# Residue replacements in a nanobody against 4a-hydroxytetrahydrobiopterin dehydratase

Target, 4a-hydroxytetrahydrobiopterin dehydratase from Kazachstania: MYNKSLRVNAVKVGLKEVKGLLVDNAPLSQWQIRNNDSNLVRECTFKTFEQTWGFLTQVSMRAHLWGHHPTVTTTYNKVRIELTTHDIANDSTDLSNCGAISDIDIKLAKQIEKYLELYKSEE

Starting nanobody, numbered sequentially along the chain: QVQLQESGGGLVQAGGSLRLSCATSTHLSNLRYVAWFRQAPGKEREFVAVLYIKSGSADYANSVKNRFTISRDNAKNTVYLQMNSLKPEDTAVYYCAAEDPNDDPDDPFGKINWGQGTQVTVSS

Predicted structure:
């Protein structure tokens, strides 16, 4: 049985606005803008392999519910998450070579930080 | 909605210390975090420190790490920012912020509520 995917029309967020959102949201303070201003990137390290895959499982399930899937790179207890949205660039660039940061990317970044908070109490 | 009130600002000489207080209108246990930000004249608002209430863990901006300490008093519903070794570049209006609780399971964050700010001035 599938939960209905949250269908949100992705809206490009301008770079100035993205930077403001990262500043104003304290949990987003460790997210970085990369790849010619097209990606949000978060790197994190967990105490255990089990926590790492607990976190990744939560991220993957939420990403699928929202129909917006990140790039995830993991080795043992280290994770790199990259968020971008393809096919929303508004300028005349080649869409096949770049994405842009959208409101869905910001929303998922906020949710990822909520999952990371679950592992902060395990010292 | 959560209301926040800062206090403790003032004029201090470089190298001095101040402690800011952020009183919240709700029990701290109802909040995910309480954070401090600052804004100097003509500059953008910047993150200073955050305290995650449930875990008790804290994060700091690099510019204040090892000089500022965030803490709390649960009985008073108050979060503190202890500022030591103050520098003229720490001069700013300091704001505390907290997210209103959000009961929408598909929205990971609530709306951010800001206090009105307290002025900190560090003279050389």
């Amino acid at each position: 049985m599938y939960n209905k995917s949250l269908r949100v029309n992705a809206v490009k967020v301008g770079l100035k606005e993205v930077k403001g959102l990262l500043v104003d949201n304290a949990p987003l303070s460790q997210w970085q803008i990369r790849n010619n201003d097209s990606n949000l990137v978060r790197e994190c390290t967990f105490k255990t392999f089990e926590q790492t895959w607990g976190f990744l499982t939560q991220v993957s399930m939420r990403a699928h519910l929202w129909g917006h899937h990140p790039t995830v790179t993991t080795t043992y207890n280290k994770v790199r998450i990259e968020l971008t949205t393809h096919d929303i660039a508004n300028d005349s660039t080649d869409l096949s070579n770049c994405g842009a940061i959208s409101d869905i990317d910001i929303k998922l970044a906020k949710q990822i930080e909520k999952y990371l908070e679950l592992y902060k109490s395990e010292e | 909605q959560v209301q926040l009130q800062e206090s403790g600002g003032g004029l201090v000489q470089a190298g001095g210390s101040l402690r800011l207080s952020c009183a919240t209108s709700t029990h701290l246990s109802n909040l995910r975090y309480v954070a401090w930000f600052r804004q100097a004249p003509g500059k953008e608002r910047e993150f200073v420190a955050v305290l995650y209430i449930k875990s008790g863990s804290a994060d700091y901006a690099n510019s204040v790490k090892n000089r500022f300490t965030i803490s709390r008093d649960n009985a008073k519903n108050t979060v503190y920012l202890q500022m030591n070794s103050l520098k003229p570049e720490d001069t700013a209006v300091y704001y505390c912020a907290a997210e209103d609780p959000n009961d929408d399971p598909d929205d990971p964050f609530g709306k951010i509520n800001w206090g009105q700010g307290t002025q900190v001035t560090v003279s050389s």

All structures and binding outcomes here are computed predictions, and none has been tested by experiment.

1. Q: What is the expected effect on binding of changing the binder's tyrosine 52 to glutamine, in CDR2? A: Binding is expected to fall sharply. Tyr52 rests against target Glu117 and Lys120, whereas the variant cannot be placed reliably. Glutamine probably lacks the broad surface that the ring offers those long side chains.

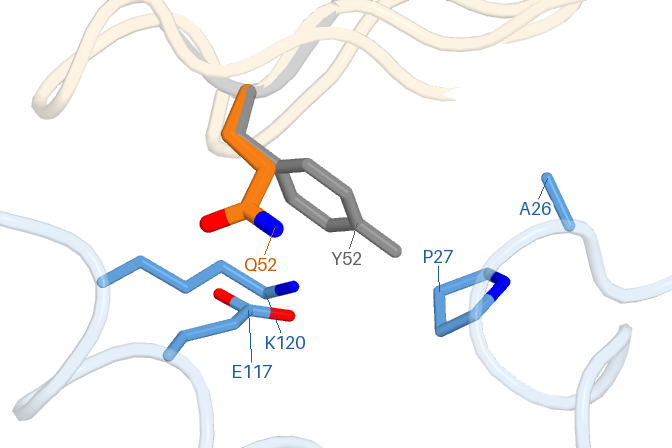
Tyrosine 52 to glutamine, overlaid on the earlier pose near target Glu117 and Lys120, with the old side chain gray, the new orange and target residues blue. In every panel, a dashed line is a polar contact in that particular model; the discussion ignores those that don't recur across predictions.

2. Q: Is tyrosine 52 to arginine harmful or helpful to the complex? A: Very harmful, by prediction. Arginine could in principle pair with target Glu117, but no dependable binding arrangement emerges. Losing the ring may matter more than gaining a charge.

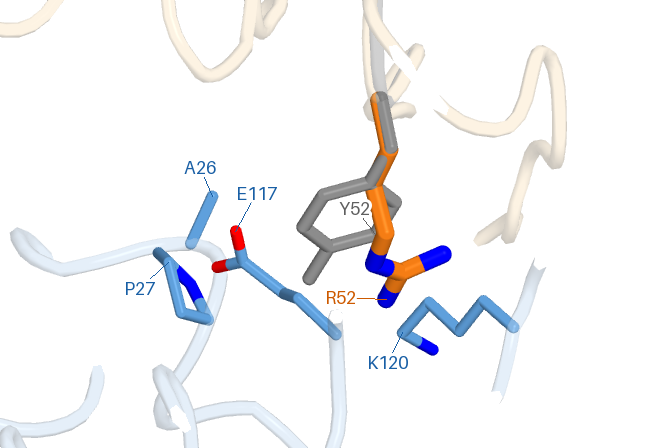
Tyrosine 52 to arginine, overlaid on the earlier pose near target Glu117 and Lys120.

3. Q: Does proline 108 to tryptophan, in CDR3, enhance affinity over the running best? A: No, predicted affinity is comparable. Pro108 lies against target Lys107; tryptophan adds target Val8, Asp103 and Ile104, plus a backbone hydrogen bond to Lys110. Wider contact alone seems insufficient.

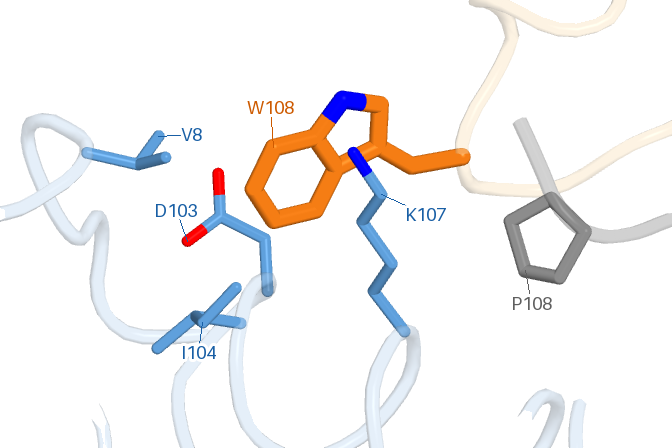
Proline 108 to tryptophan in the new pose, with target Val8, Asp103, Ile104 and Lys107.

4. Q: How is phenylalanine 109 to isoleucine, in CDR3, expected to affect binding? A: Hardly at all. Phenylalanine only grazes target Lys110, and isoleucine grazes Lys107 and Lys110, so there may be little to lose. Binder Pro108 gains contact with target Lys114, without evident benefit.

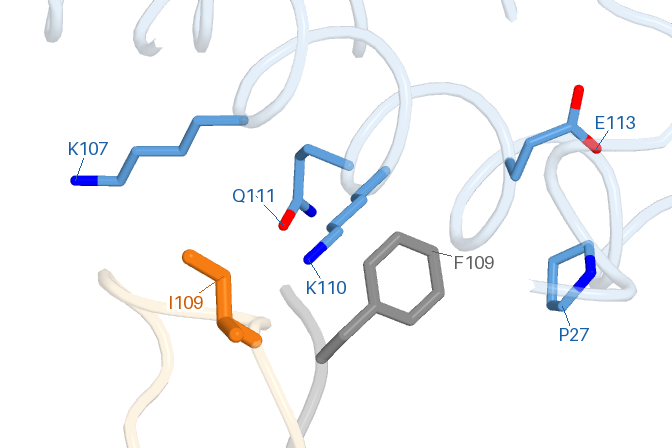
Phenylalanine 109 to isoleucine, with target Lys107 and Lys110.

5. Q: Does proline 105 to asparagine, in CDR3, help or harm the modeled complex? A: Neither. Proline has no lasting target contact, while asparagine hydrogen-bonds to target Lys114. Binder Asp106 also pairs with target Lys107, and binder Pro108 meets target Asp103, yet the starting design remains the running best.

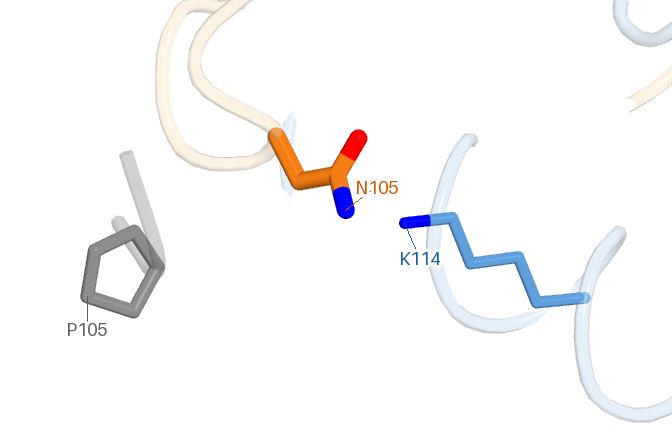
Proline 105 to asparagine in the new pose, with target Lys114.

6. Q: Does the proline 108 to isoleucine variant show enhanced affinity? A: Yes, predicted affinity rises, making this the running best. Isoleucine keeps target Lys107 and adds Asp103, Ile106 and a backbone hydrogen bond to Lys110. Tryptophan makes that bond too, so the likelier advantage is a branched hydrophobic side chain fitting against target Ile106 and Asp103. Binder Asp106 gains a salt bridge to target Lys107, while binder Ile112 leaves target Asn25.

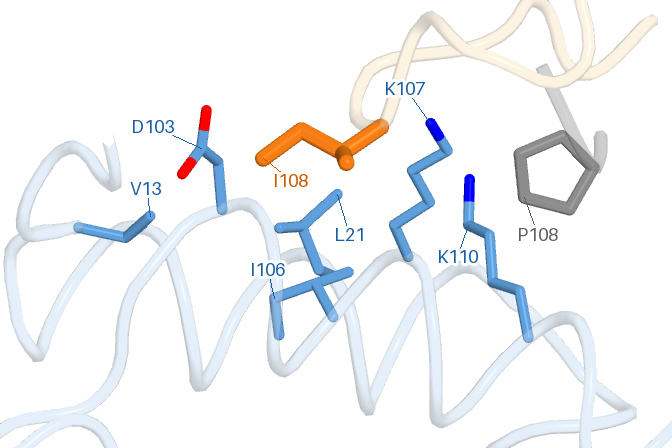
Proline 108 to isoleucine in the new pose, with target Asp103, Ile106, Lys107 and Lys110.

7. Q: What should proline 105 to aspartate do to binding? A: No appreciable effect is expected. Proline skims target Lys107, and aspartate skims Lys107 and Lys114 without forming a salt bridge, which may be why its charge adds nothing. Binder Tyr52 loses contact with target Lys120.

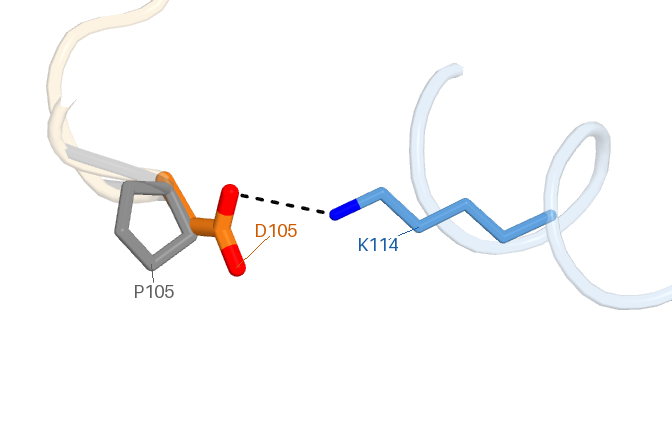
Proline 105 to aspartate, with target Lys114.

8. Q: Is aspartate 107 to tryptophan, in CDR3, harmful or helpful? A: Harmful, in the prediction. Aspartate brushes target Lys110, and tryptophan only brushes Lys107 and Lys110. Although binder Ile112 gains target Asp24 and Asn25, trading a negative charge near lysines for a poorly buried ring may cost more.

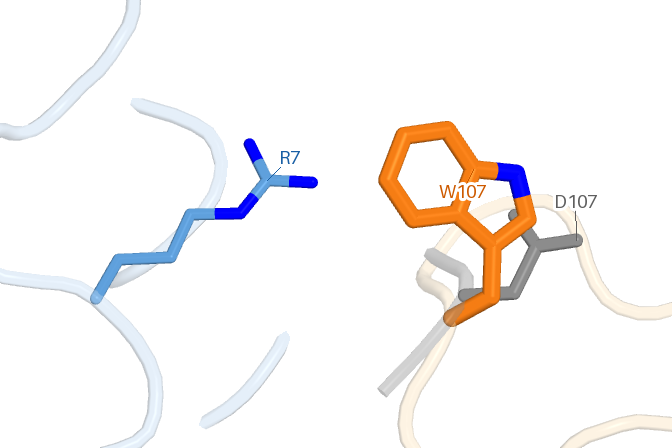
Aspartate 107 to tryptophan, with target Arg7.

9. Q: With binder Ile108 in place, does tyrosine 52 to arginine enhance affinity? A: No, predicted affinity is greatly diminished. The ring that lies against target Glu117 and Lys120 is gone, and the binder's placement again becomes uncertain. Ile108 apparently cannot compensate.

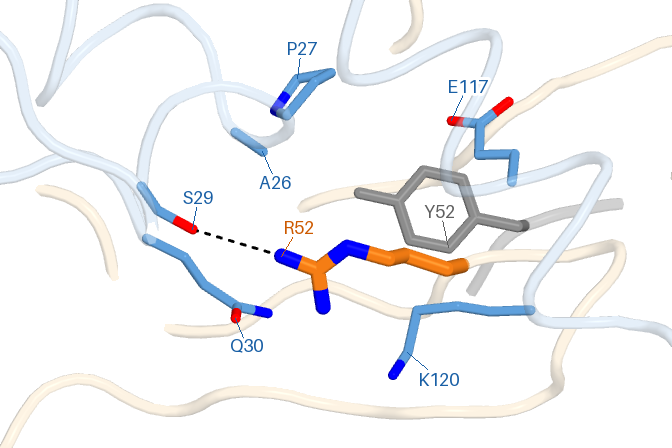
Tyrosine 52 to arginine, with target Pro27, Glu117 and Lys120.

10. Q: What is the expected effect of arginine 32 to histidine, in CDR1? A: Binding is expected to stay about the same, and the replacement is not kept. Arginine contacts target Pro27 and Lys114 and forms a salt bridge with Glu117; histidine only hydrogen-bonds to Glu117. That bond, with new contacts from binder Ile112 to target Asp24 and Asn25, may offset the loss.

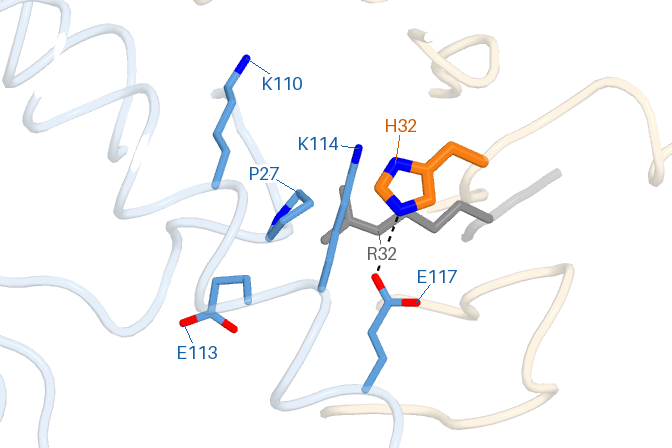
Arginine 32 to histidine, with target Pro27, Lys114 and Glu117.

11. Q: Are serine 55 to histidine, in CDR2, and phenylalanine 109 to isoleucine together helpful or harmful? A: They are predicted to be harmful. Either residue at 55 makes only glancing contacts around target Glu117. Binder Phe109 now sits against target Glu17 and Leu21, and isoleucine retains only Leu21. The ring may matter more than in variant 4, but either replacement could be responsible.

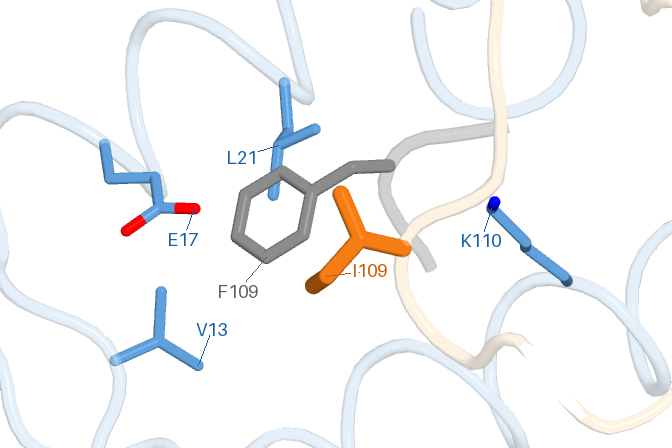
Phenylalanine 109 to isoleucine, with target Val13, Glu17, Leu21 and Lys110.

12. Q: Do serine 57 to leucine and aspartate 59 to glutamate, both in CDR2, enhance affinity? A: Yes, computed affinity improves, and both join the running best. Leucine keeps serine's contact with target Lys120 and also reaches Glu117. Glutamate preserves aspartate's hydrogen bond to target Gln30 and salt bridge to Lys120. Binder Ser55 gains a hydrogen bond to target Glu117, while binder Arg32, Tyr52 and Asp106 lose target Pro27, Lys120 and Lys107, respectively. Fuller coverage of Glu117 may explain the gain, though neither replacement is tested alone.

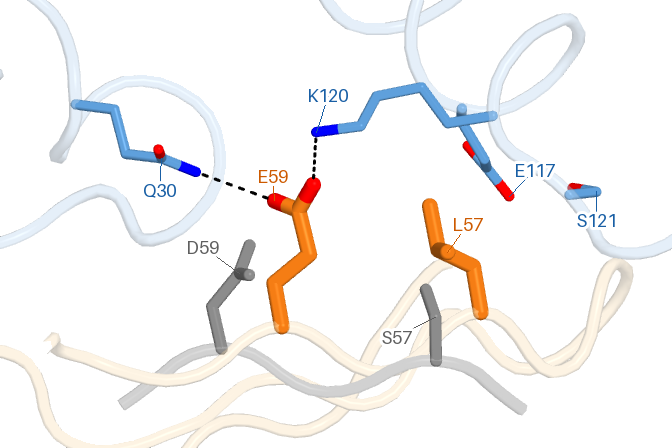
Serine 57 to leucine and aspartate 59 to glutamate, with target Gln30, Glu117 and Lys120.

13. Q: What is expected from returning isoleucine 108 to proline? A: Binding is expected to diminish. Proline keeps target Ile106 and the backbone hydrogen bond to Lys110, but loses target Asp103. This supports the inference that isoleucine's side-chain fit is what counts.

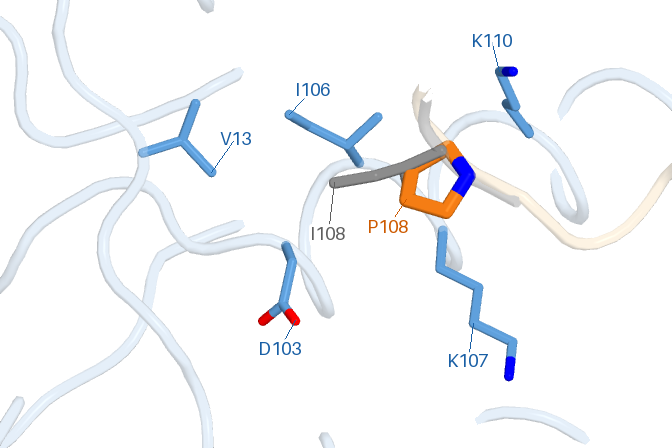
Isoleucine 108 to proline, with target Asp103, Ile106 and Lys110.

14. Q: Alongside binder Leu57 and Glu59, is tyrosine 52 to arginine harmful or helpful? A: It is predicted to be very harmful. Tyr52 now nestles against target Pro27 and Glu117, and arginine again yields no trustworthy placement. The altered CDR2 still seems to need the ring.

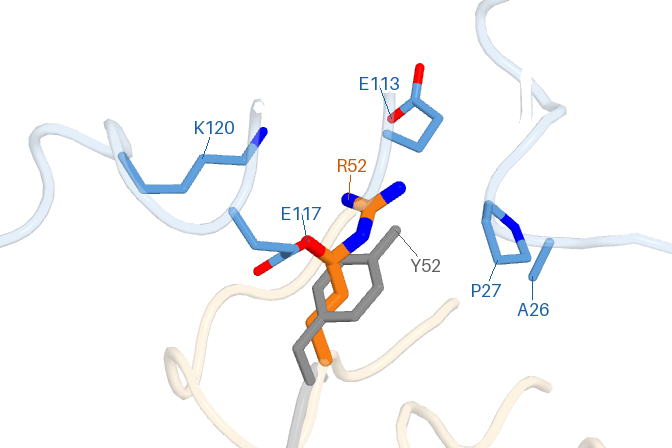
Tyrosine 52 to arginine, with target Ala26, Pro27 and Glu117.

15. Q: Does proline 101 to aspartate, in CDR3, enhance affinity over the running best? A: Yes, predicted affinity is enhanced, and the replacement is kept. Neither residue holds a stable target contact, so the effect may be indirect, through loop shape. Binder Pro105 gains target Trp66, binder Asp106 regains its salt bridge to target Lys107, and binder Ile112 gains target Asp24, while binder Arg32 loses target Lys114.

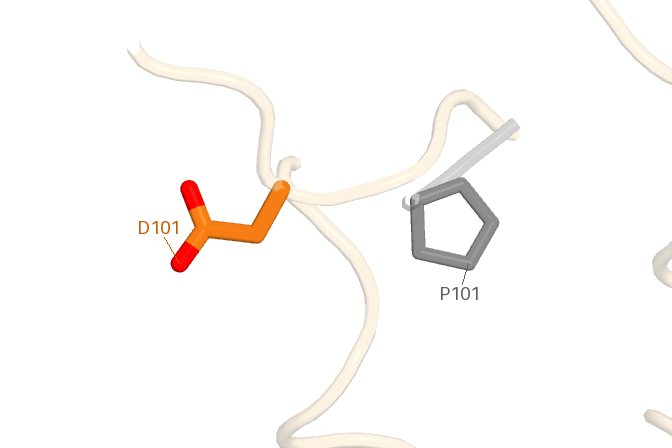
Proline 101 to aspartate in the new pose, with no target residue near enough to draw.

16. Q: What is the expected effect of proline 105 to serine with isoleucine 112 to asparagine, both in CDR3? A: Binding is expected to weaken. Proline's packing against target Trp66 and Lys107 fades to light contact with serine. Isoleucine's packing against target Asp24 and Asn25 gives way to a hydrogen bond to the Asp24 backbone. Binder Glu99 loses its hydrogen bond to target Asn25, though binder Arg32 regains target Lys114. Lost nonpolar contact is a plausible cause, but the replacements cannot be judged separately.

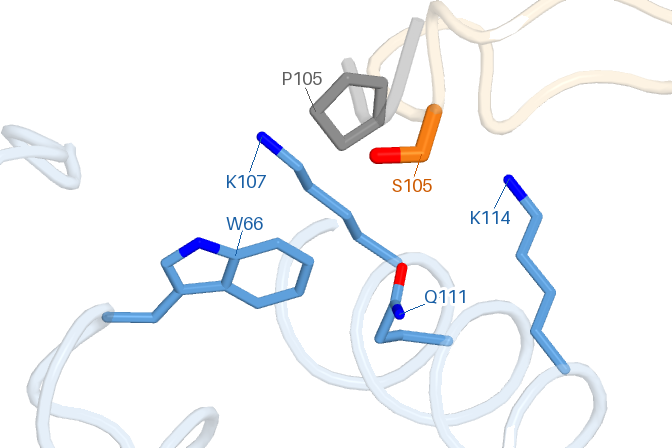
Proline 105 to serine, with target Trp66, Lys107, Gln111 and Lys114.

The best design overall is variant 15, carrying Leu57, Glu59, Asp101 and Ile108: QVQLQESGGGLVQAGGSLRLSCATSTHLSNLRYVAWFRQAPGKEREFVAVLYIKSGLAEYANSVKNRFTISRDNAKNTVYLQMNSLKPEDTAVYYCAAEDDNDDPDDIFGKINWGQGTQVTVSS

Its predicted binding is far better than the starting design's, and its interface is modeled with moderate confidence.

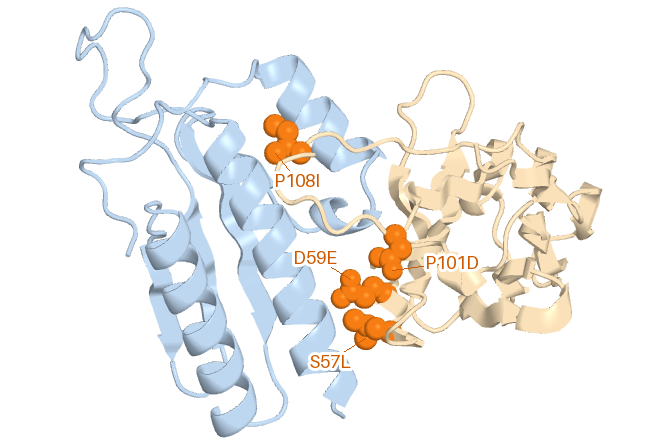
The final complex, with the target pale blue, the binder pale orange and side chains that differ from the start as orange spheres.

Against this target, the predictions most clearly favor keeping the binder's aromatic Tyr52 beside target Pro27 and Glu117, and placing a branched hydrophobic Ile108 against target Asp103, Ile106 and Lys107. They also favor nonpolar Leu57 together with acidic Glu59 near target Glu117 and Lys120, and aspartate over proline at binder position 101, probably for loop shape.

Complementary charges surround these contacts in the model: binder Arg32 and Arg45 pair with target Glu117 and Asp24, and binder Glu59, Asp103 and Asp106 with target Lys120, Lys114 and Lys107, respectively. Binder Tyr33, Phe37, Phe47, Val50 and Trp114, never varied here, cover the target stretch from Asp24 to Ser29.

In the binder, the predictions argue against glutamine or arginine at 52, tryptophan at 107, a return to proline at 108, His55 combined with Ile109, and the polar pair Ser105 and Asn112. Extra bulk or an extra hydrogen bond does not by itself ensure better predicted binding.